# Mutating a nanobody against a gp53-like domain

A phenylalanine side chain projects from a strand of the gp53-like domain-containing protein of Pseudomonas fluorescens, in a site that also offers a leucine, several small polar residues and two acidic ones. The binder is a 112-residue nanobody. All structures and binding effects described here are computed, not measured.

Target: MAANGWRLDKATGLLEQWGSGFCGAESTSAAIDFPTPFAEVYNCFGNKVTPNNQDNDGNASGALAISATQYQLFNDSFTFGATIHWRALGKAPGY

Starting nanobody: EVQLVESGGGLVQAGGSLRLSCVASGISISRALLAWYRQPPGNERDWVATIFRSSTNYADSVKGRFTVSRDNAKNTLYLQMNSLEPEDTATYYCWDNKHRIWGQGTLVTVSS

In silico complex, binder last:
Amino acid sequence: MAANGWRLDKATGLLEQWGSGFCGAESTSAAIDFPTPFAEVYNCFGNKVTPNNQDNDGNASGALAISATQYQLFNDSFTFGATIHWRALGKAPGY
Amino acid sequence: EVQLVESGGGLVQAGGSLRLSCVASGISISRALLAWYRQPPGNERDWVATIFRSSTNYADSVKGRFTVSRDNAKNTLYLQMNSLEPEDTATYYCWDNKHRIWGQGTLVTVSS
Repeated sequence: MAANGWRLDKATGLLEQWGSGFCGAESTSAAIDFPTPFAEVYNCFGNKVTPNNQDNDGNASGALAISATQYQLFNDSFTFGATIHWRALGKAPGY
Repeated sequence: EVQLVESGGGLVQAGGSLRLSCVASGISISRALLAWYRQPPGNERDWVATIFRSSTNYADSVKGRFTVSRDNAKNTLYLQMNSLEPEDTATYYCWDNKHRIWGQGTLVTVSS
């Protein structure tokens, strides 16, 4: 399992989270829980890891927050599954 | 300009079925990441399902009852809703991830 984590700036309530996961060719993942829930997600994005410099075909891959508690990975590569590394920023609960 | 237009909502009794449509213009749905969301009266919008290429994913609350599909020739996304429950009452929206665009919504009311 890739390292997943989060960090809270207690002064502001800014919550950063990160992780990675596999996503098959031309697919999305199931809904995946964030390591800790947000109250509000400001942005969520991802990038695929391309072994041996293979990712220059212009396809769309990444991550999207589907709610304050869950995200999905997506990969539009025609040929290969890939590991998607993602980050999310938002507001922690209670702020 | 990208536009999504939902239709097919209405009043249905519990246990019934409905099929919602979302007609897209300005994008090709065959390559788009699209989703269905719903907003129950007085509540926030909840994720229902995502479709991307041949991959589909559903919220736990609708798995086994709802099916998303598309007709590429009509550039239309569908949501087939079976075994409807009163808790499924909501305005249903389709959403395009790339452009961050919602349709106007279509109301589904499930009576007991």

Numbering is sequential along each chain, without an antibody scheme. Initially, the nanobody's CDR2 lies along target residues E26 to A30, while its CDR1 reaches target L64, F74 and D76. Each trial is compared with the parent sequence, the best design so far.

## Trial 1: S55H

Binder S55, in CDR2, rests against target S27 and hydrogen-bonds to T28, including its backbone. With histidine here, the nanobody is predicted to bind more weakly. No reliable pose emerges; the ring may be unable to reproduce serine's short-range bonds.

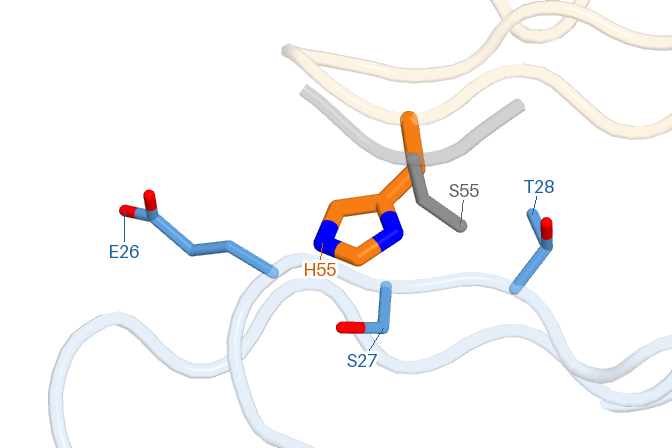
S55H near target E26, S27 and T28, with the old side chain gray, the new one orange and target residues blue. These views use one predicted model apiece and draw its polar contacts as dashes; the description keeps to bonds found in a majority of the models.

## Trial 2: L33F

In CDR1, binder L33 touches target L64 and F74. Phenylalanine is strongly disfavored by the calculation. Its placement is uncertain, but a rigid ring may suit this hydrophobic patch less well than a branched aliphatic chain.

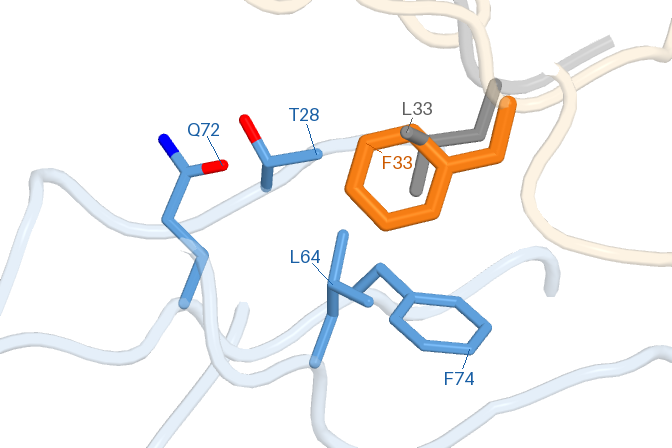
L33F beside target T28, L64, Q72 and F74.

## Trial 3: L33Q

The same leucine, in contact with target L64 and F74, becomes glutamine. The modelled interface deteriorates sharply. The pose is unresolved, though a polar amide is plausibly a poor partner for two nonpolar side chains.

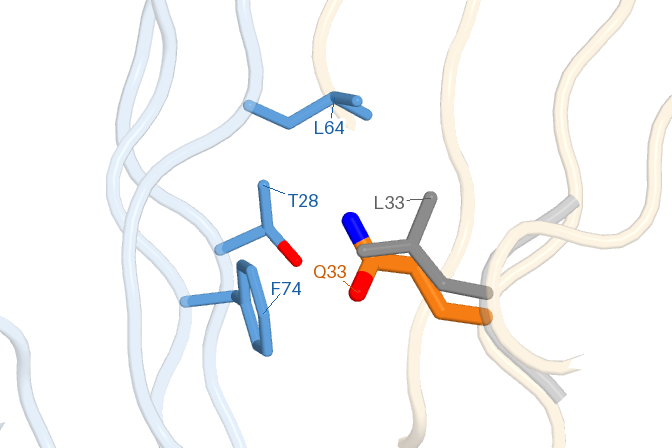
L33Q beside target T28, L64 and F74.

## Trial 4: S55Q/N57Q

Binder S55 and N57 both hydrogen-bond to target T28, and N57 also reaches the backbone of S29 and A30. The double glutamine variant is predicted to bind far more weakly. It cannot be placed reliably, perhaps because longer, flexible chains misalign the hydrogen-bonding groups.

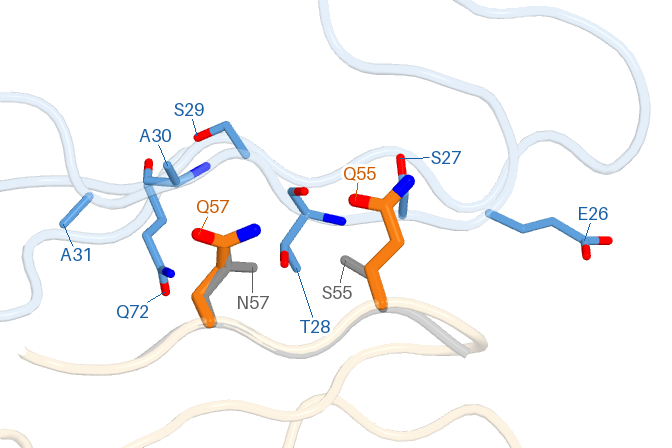
S55Q/N57Q laid onto the parent pose, along target E26 to A31.

## Trial 5: S55Q

Here glutamine replaces only binder S55, the partner of target S27 and T28. The calculation disfavors it, again without a dependable pose. The milder loss suggests that N57Q added to the damage in trial 4.

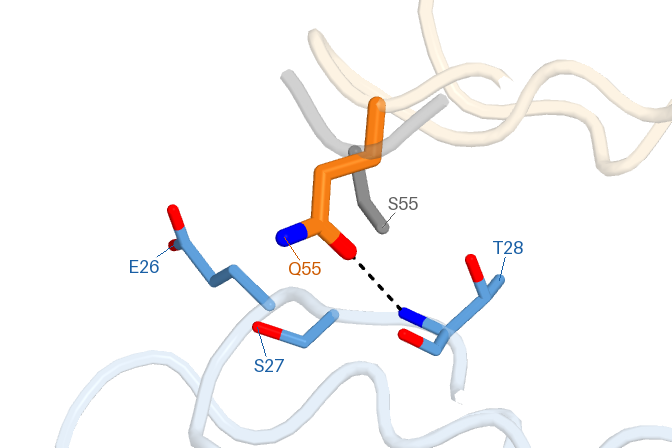
S55Q near target E26, S27 and T28.

## Trial 6: S54R/N97F

Binder S54 only grazes target E26, while N97, in CDR3, contacts target L64. This variant is predicted to bind more tightly and becomes the parent sequence. R54 forms a salt bridge with target E26, and F97 covers target L64 and I66. Both charge pairing and hydrophobic burial could contribute, and the trial does not separate them.

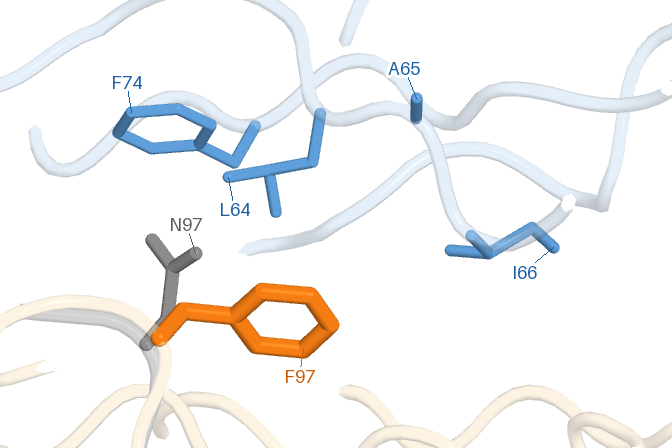
N97F beside target L64, A65, I66 and F74.

## Trial 7: T50S/F52H

In CDR2, binder T50 touches and hydrogen-bonds to target Q72, and F52 lies across target S27, T28 and D76. The modelled interface deteriorates greatly. No trustworthy pose results, but both mutations remove nonpolar surface, which may loosen the fit.

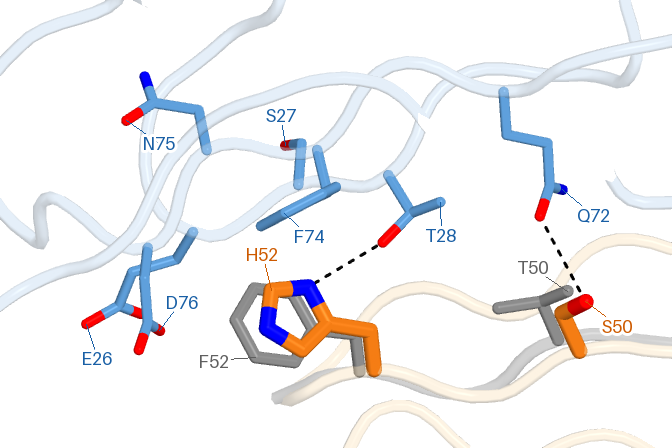
T50S/F52H near target S27, T28, Q72 and D76.

## Trial 8: F52Y

Tyrosine adds a hydroxyl to the binder ring that contacts target S27, T28 and D76. Predicted binding weakens. Y52 keeps those contacts and gains a hydrogen bond to target D76, so the contacts do not explain the loss. Stripping water from the hydroxyl may cost more than the bond returns.

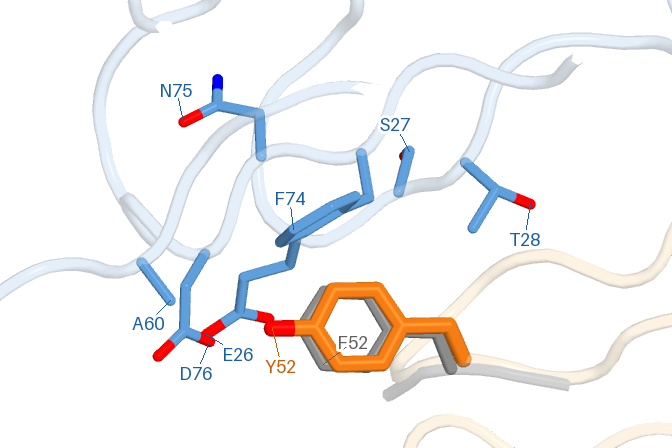
F52Y among target S27, T28, F74 and D76.

## Trial 9: F52Y/R53Y

Tyrosines replace both binder F52, over target S27, T28 and D76, and R53, which forms salt bridges with target E26 and D76. The pair is heavily disfavored by the calculation and has no clear pose. Since F52Y alone cost less, losing the positive charge probably adds a penalty.

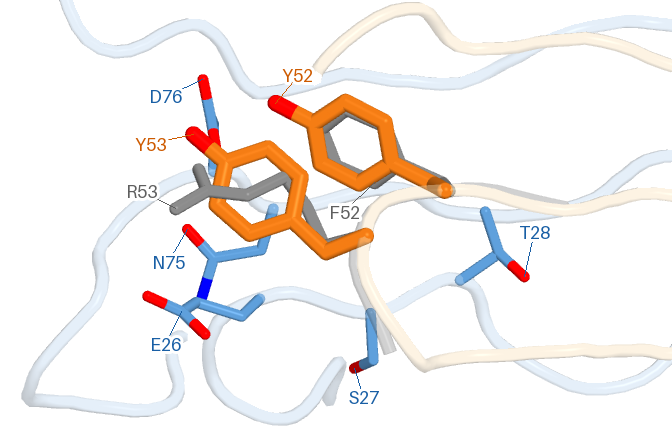
F52Y/R53Y laid onto the parent pose, near target E26, T28 and D76.

## Trial 10: T50D/F52H/R54Q

These mutations alter binder T50 at target Q72, F52 at target S27, T28 and D76, and R54, salt-bridged to target E26. Much weaker binding is predicted. The geometry is uncertain and no single mutation can be blamed, although adding an acid and removing a base seems ill-suited to an acidic site.

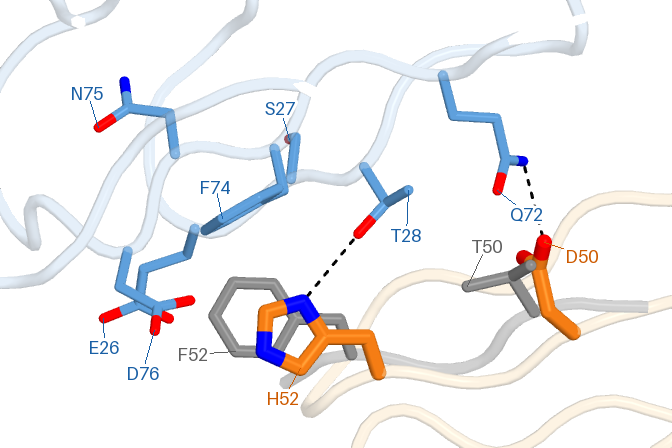
T50D and F52H near target T28, Q72 and D76.

## Trial 11: N57H

In the parent sequence, binder N57 hydrogen-bonds to target T28 and the backbone of T28 and S29, and touches A30. The modelled interface improves, and histidine is carried forward. H57 retains these bonds while lying against all three residues, although binder S55 loses one bond to target T28. The flat ring probably adds surface contact without sacrificing polar groups.

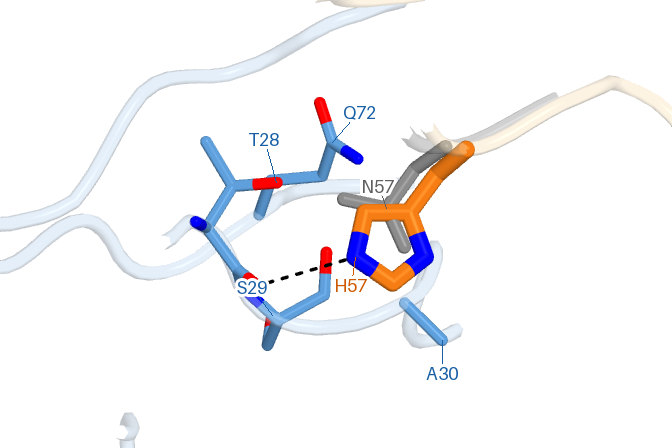
N57H beside target T28, S29, A30 and Q72.

## Trial 12: R53K

Binder R53, which bridges target E26 and D76, becomes lysine. Predicted binding is essentially unchanged, and the parent sequence stays. K53 touches both acids but forms a salt bridge only with D76, while binder R54 exchanges a backbone bond at target A25 for one at F78. Either cation appears adequate.

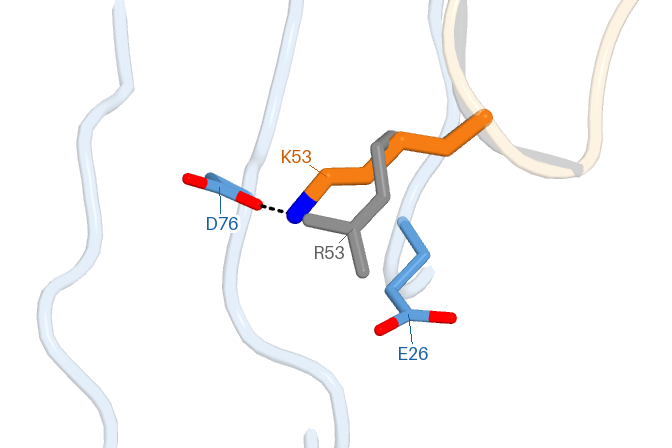
R53K with target E26 and D76.

## Trial 13: L33F

Phenylalanine again replaces binder L33, against target L64 and F74, now in the updated parent sequence. The variant is predicted to bind more weakly. F33 keeps both contacts and adds target T28, and binder S55 regains its bond to T28. These gains do not account for the result; the ring may fit with some strain.

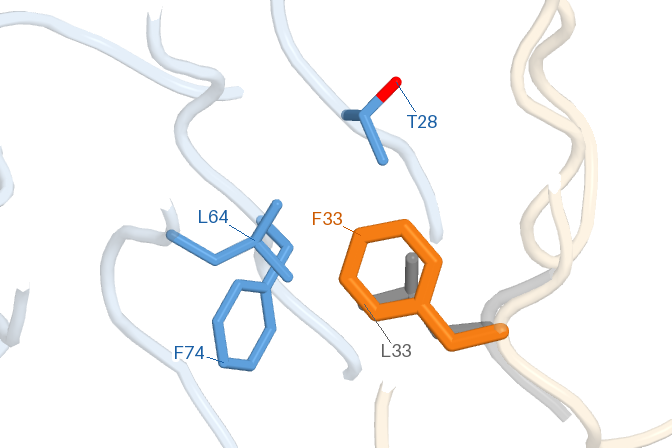
L33F beside target T28, L64 and F74.

## Trial 14: F52W/R53Y

Binder F52 currently contacts target S27, T28, F74 and D76, and R53 pairs with target E26 and D76. The modelled interface deteriorates severely. W52 additionally reaches target N75, and Y53 hydrogen-bonds to D76, but both salt bridges at position 53 vanish. Binder R54 also loses contacts with target A25 and E26, suggesting that the bulky pair displaces the loop.

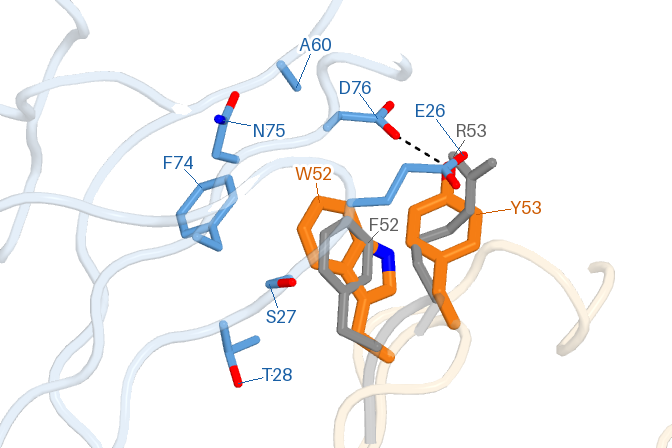
F52W/R53Y near target E26, F74, N75 and D76.

## Trial 15: L33I/R53K/R100N

Binder L33 touches target L64 and F74, R53 bridges target E26 and D76, and R100, in CDR3, has no persistent target contact. The combination is favored by the calculation and becomes the parent sequence. I33 contacts only target F74, while binder W95 now meets L64. K53 pairs with both acids, binder F52 trades target F74 for E26, and N100 still makes no lasting contact. Repacking may explain the gain, but no one mutation can be credited.

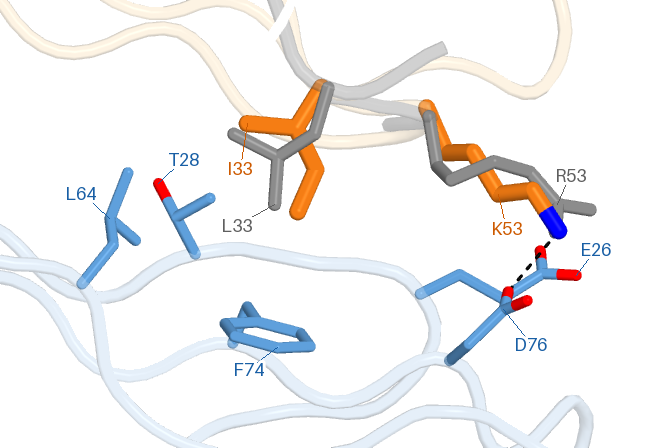
L33I and R53K near target E26, L64, F74 and D76.

## Trial 16: T50N/H57Y

Binder T50 hydrogen-bonds to target Q72, and H57 lies along target T28 to A30, bonding to the backbone. Predicted binding weakens drastically, and no convincing pose remains. Tyrosine lacks histidine's ring nitrogens and asparagine lacks threonine's methyl group, so either could disturb the fit.

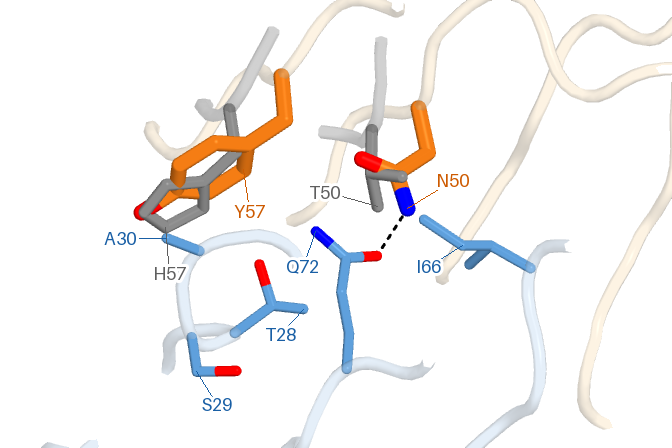
T50N/H57Y near target T28, S29, A30 and Q72.

## Trial 17: I33L/S55T/F97H

Binder I33 contacts target F74, S55 sits at target S27 and T28, and F97 now covers target L64 and F74. The calculation disfavors this variant. L33 reaches target T28, L64 and F74, T55 adds a bond to T28, and H97 keeps its predecessor's partners. However, binder K53 loses its salt bridge to target E26. That loss, or a more polar ring on the hydrophobic patch, may outweigh the additions.

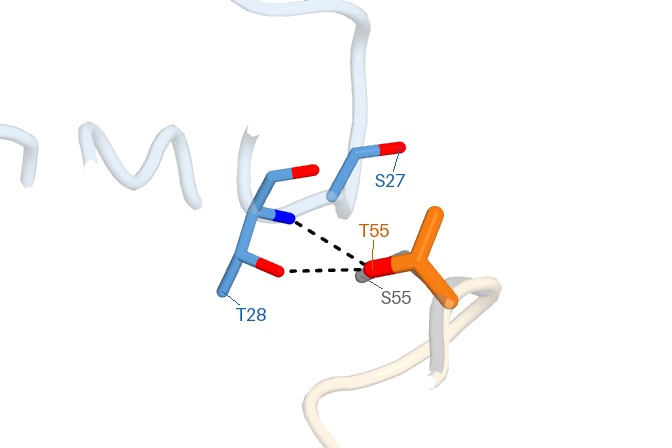
S55T beside target S27 and T28.

## Trial 18: F52Y/K53E

Binder F52 spans target E26, S27, T28 and D76, and K53 pairs with both acids. The variant is predicted to bind far more weakly. Its pose is undetermined, but glutamate is likely repelled by the two carboxylates, compounding the earlier cost of tyrosine.

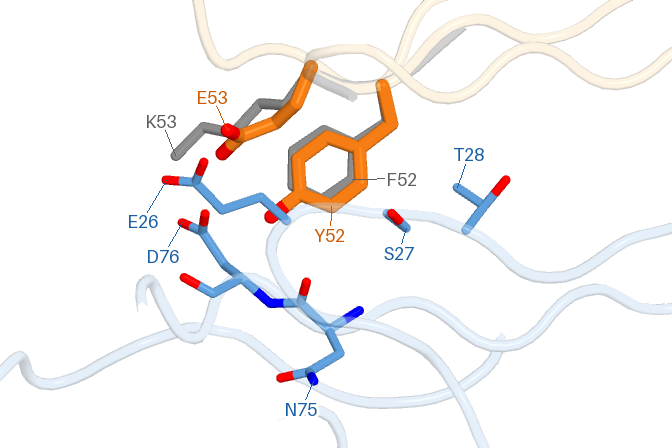
F52Y/K53E laid onto the parent pose, near target E26, T28 and D76.

## Trial 19: I33F/F52G/F97S

Binder I33 and F97 share target F74, F97 also touches L64, and F52 covers target E26 to T28 and D76. The modelled interface deteriorates greatly, leaving no credible pose. Removing two aromatic rings probably sacrifices much buried surface, and phenylalanine at 33 was already disfavored alone.

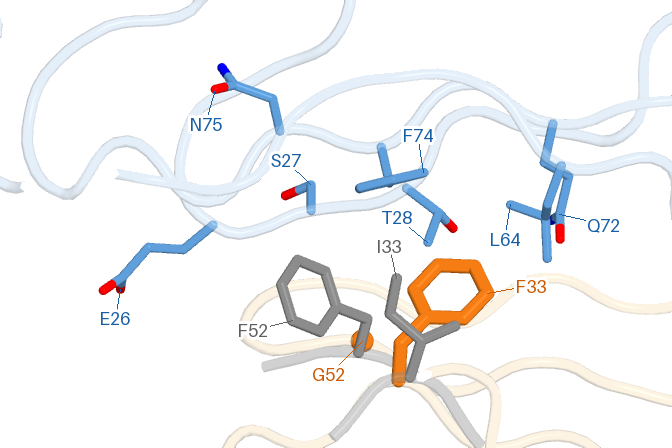
I33F and F52G near target T28, L64 and F74.

## What the predictions favor

The best design, from trial 15, carries L33I/R53K/S54R/N57H/N97F/R100N. It has a confidently modelled interface and is predicted to bind far more tightly than the starting nanobody.

Final nanobody: EVQLVESGGGLVQAGGSLRLSCVASGISISRAILAWYRQPPGNERDWVATIFKRSTHYADSVKGRFTVSRDNAKNTLYLQMNSLEPEDTATYYCWDFKHNIWGQGTLVTVSS

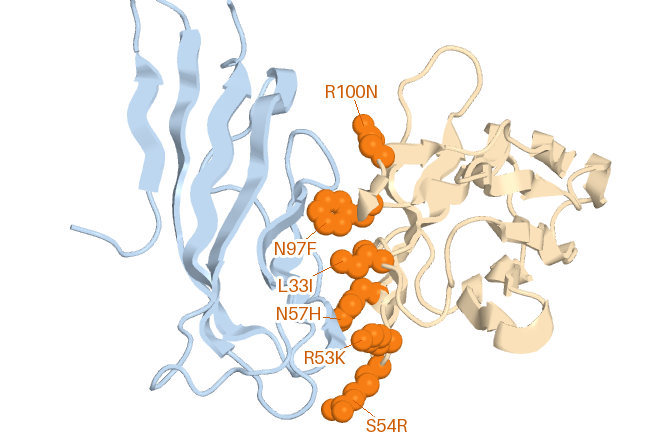
The final complex, with the target pale blue, the binder pale orange and mutated side chains as orange spheres.

The predictions favor positive charge facing target E26 and D76: lysine or arginine at binder 53, with arginine at 54. Along target S27 to A30, they favor serine at binder 55 and histidine at 57, both bonding to the backbone, with phenylalanine at 52. Target L64 and F74 suit an aliphatic residue at binder 33, accompanied by W95 and F97, although F97 and R54 were only introduced together. Binder T50 holds target Q72, and the unmutated framework residues Y37 and W47 meet target I66.

The calculations argue against long or bulky side chains at binder 55, phenylalanine or glutamine at 33, and tyrosine at 52. Every combination that replaced T50 or F52, or removed the positive charge at 53, is also disfavored, and additional contacts alone do not ensure tighter predicted binding.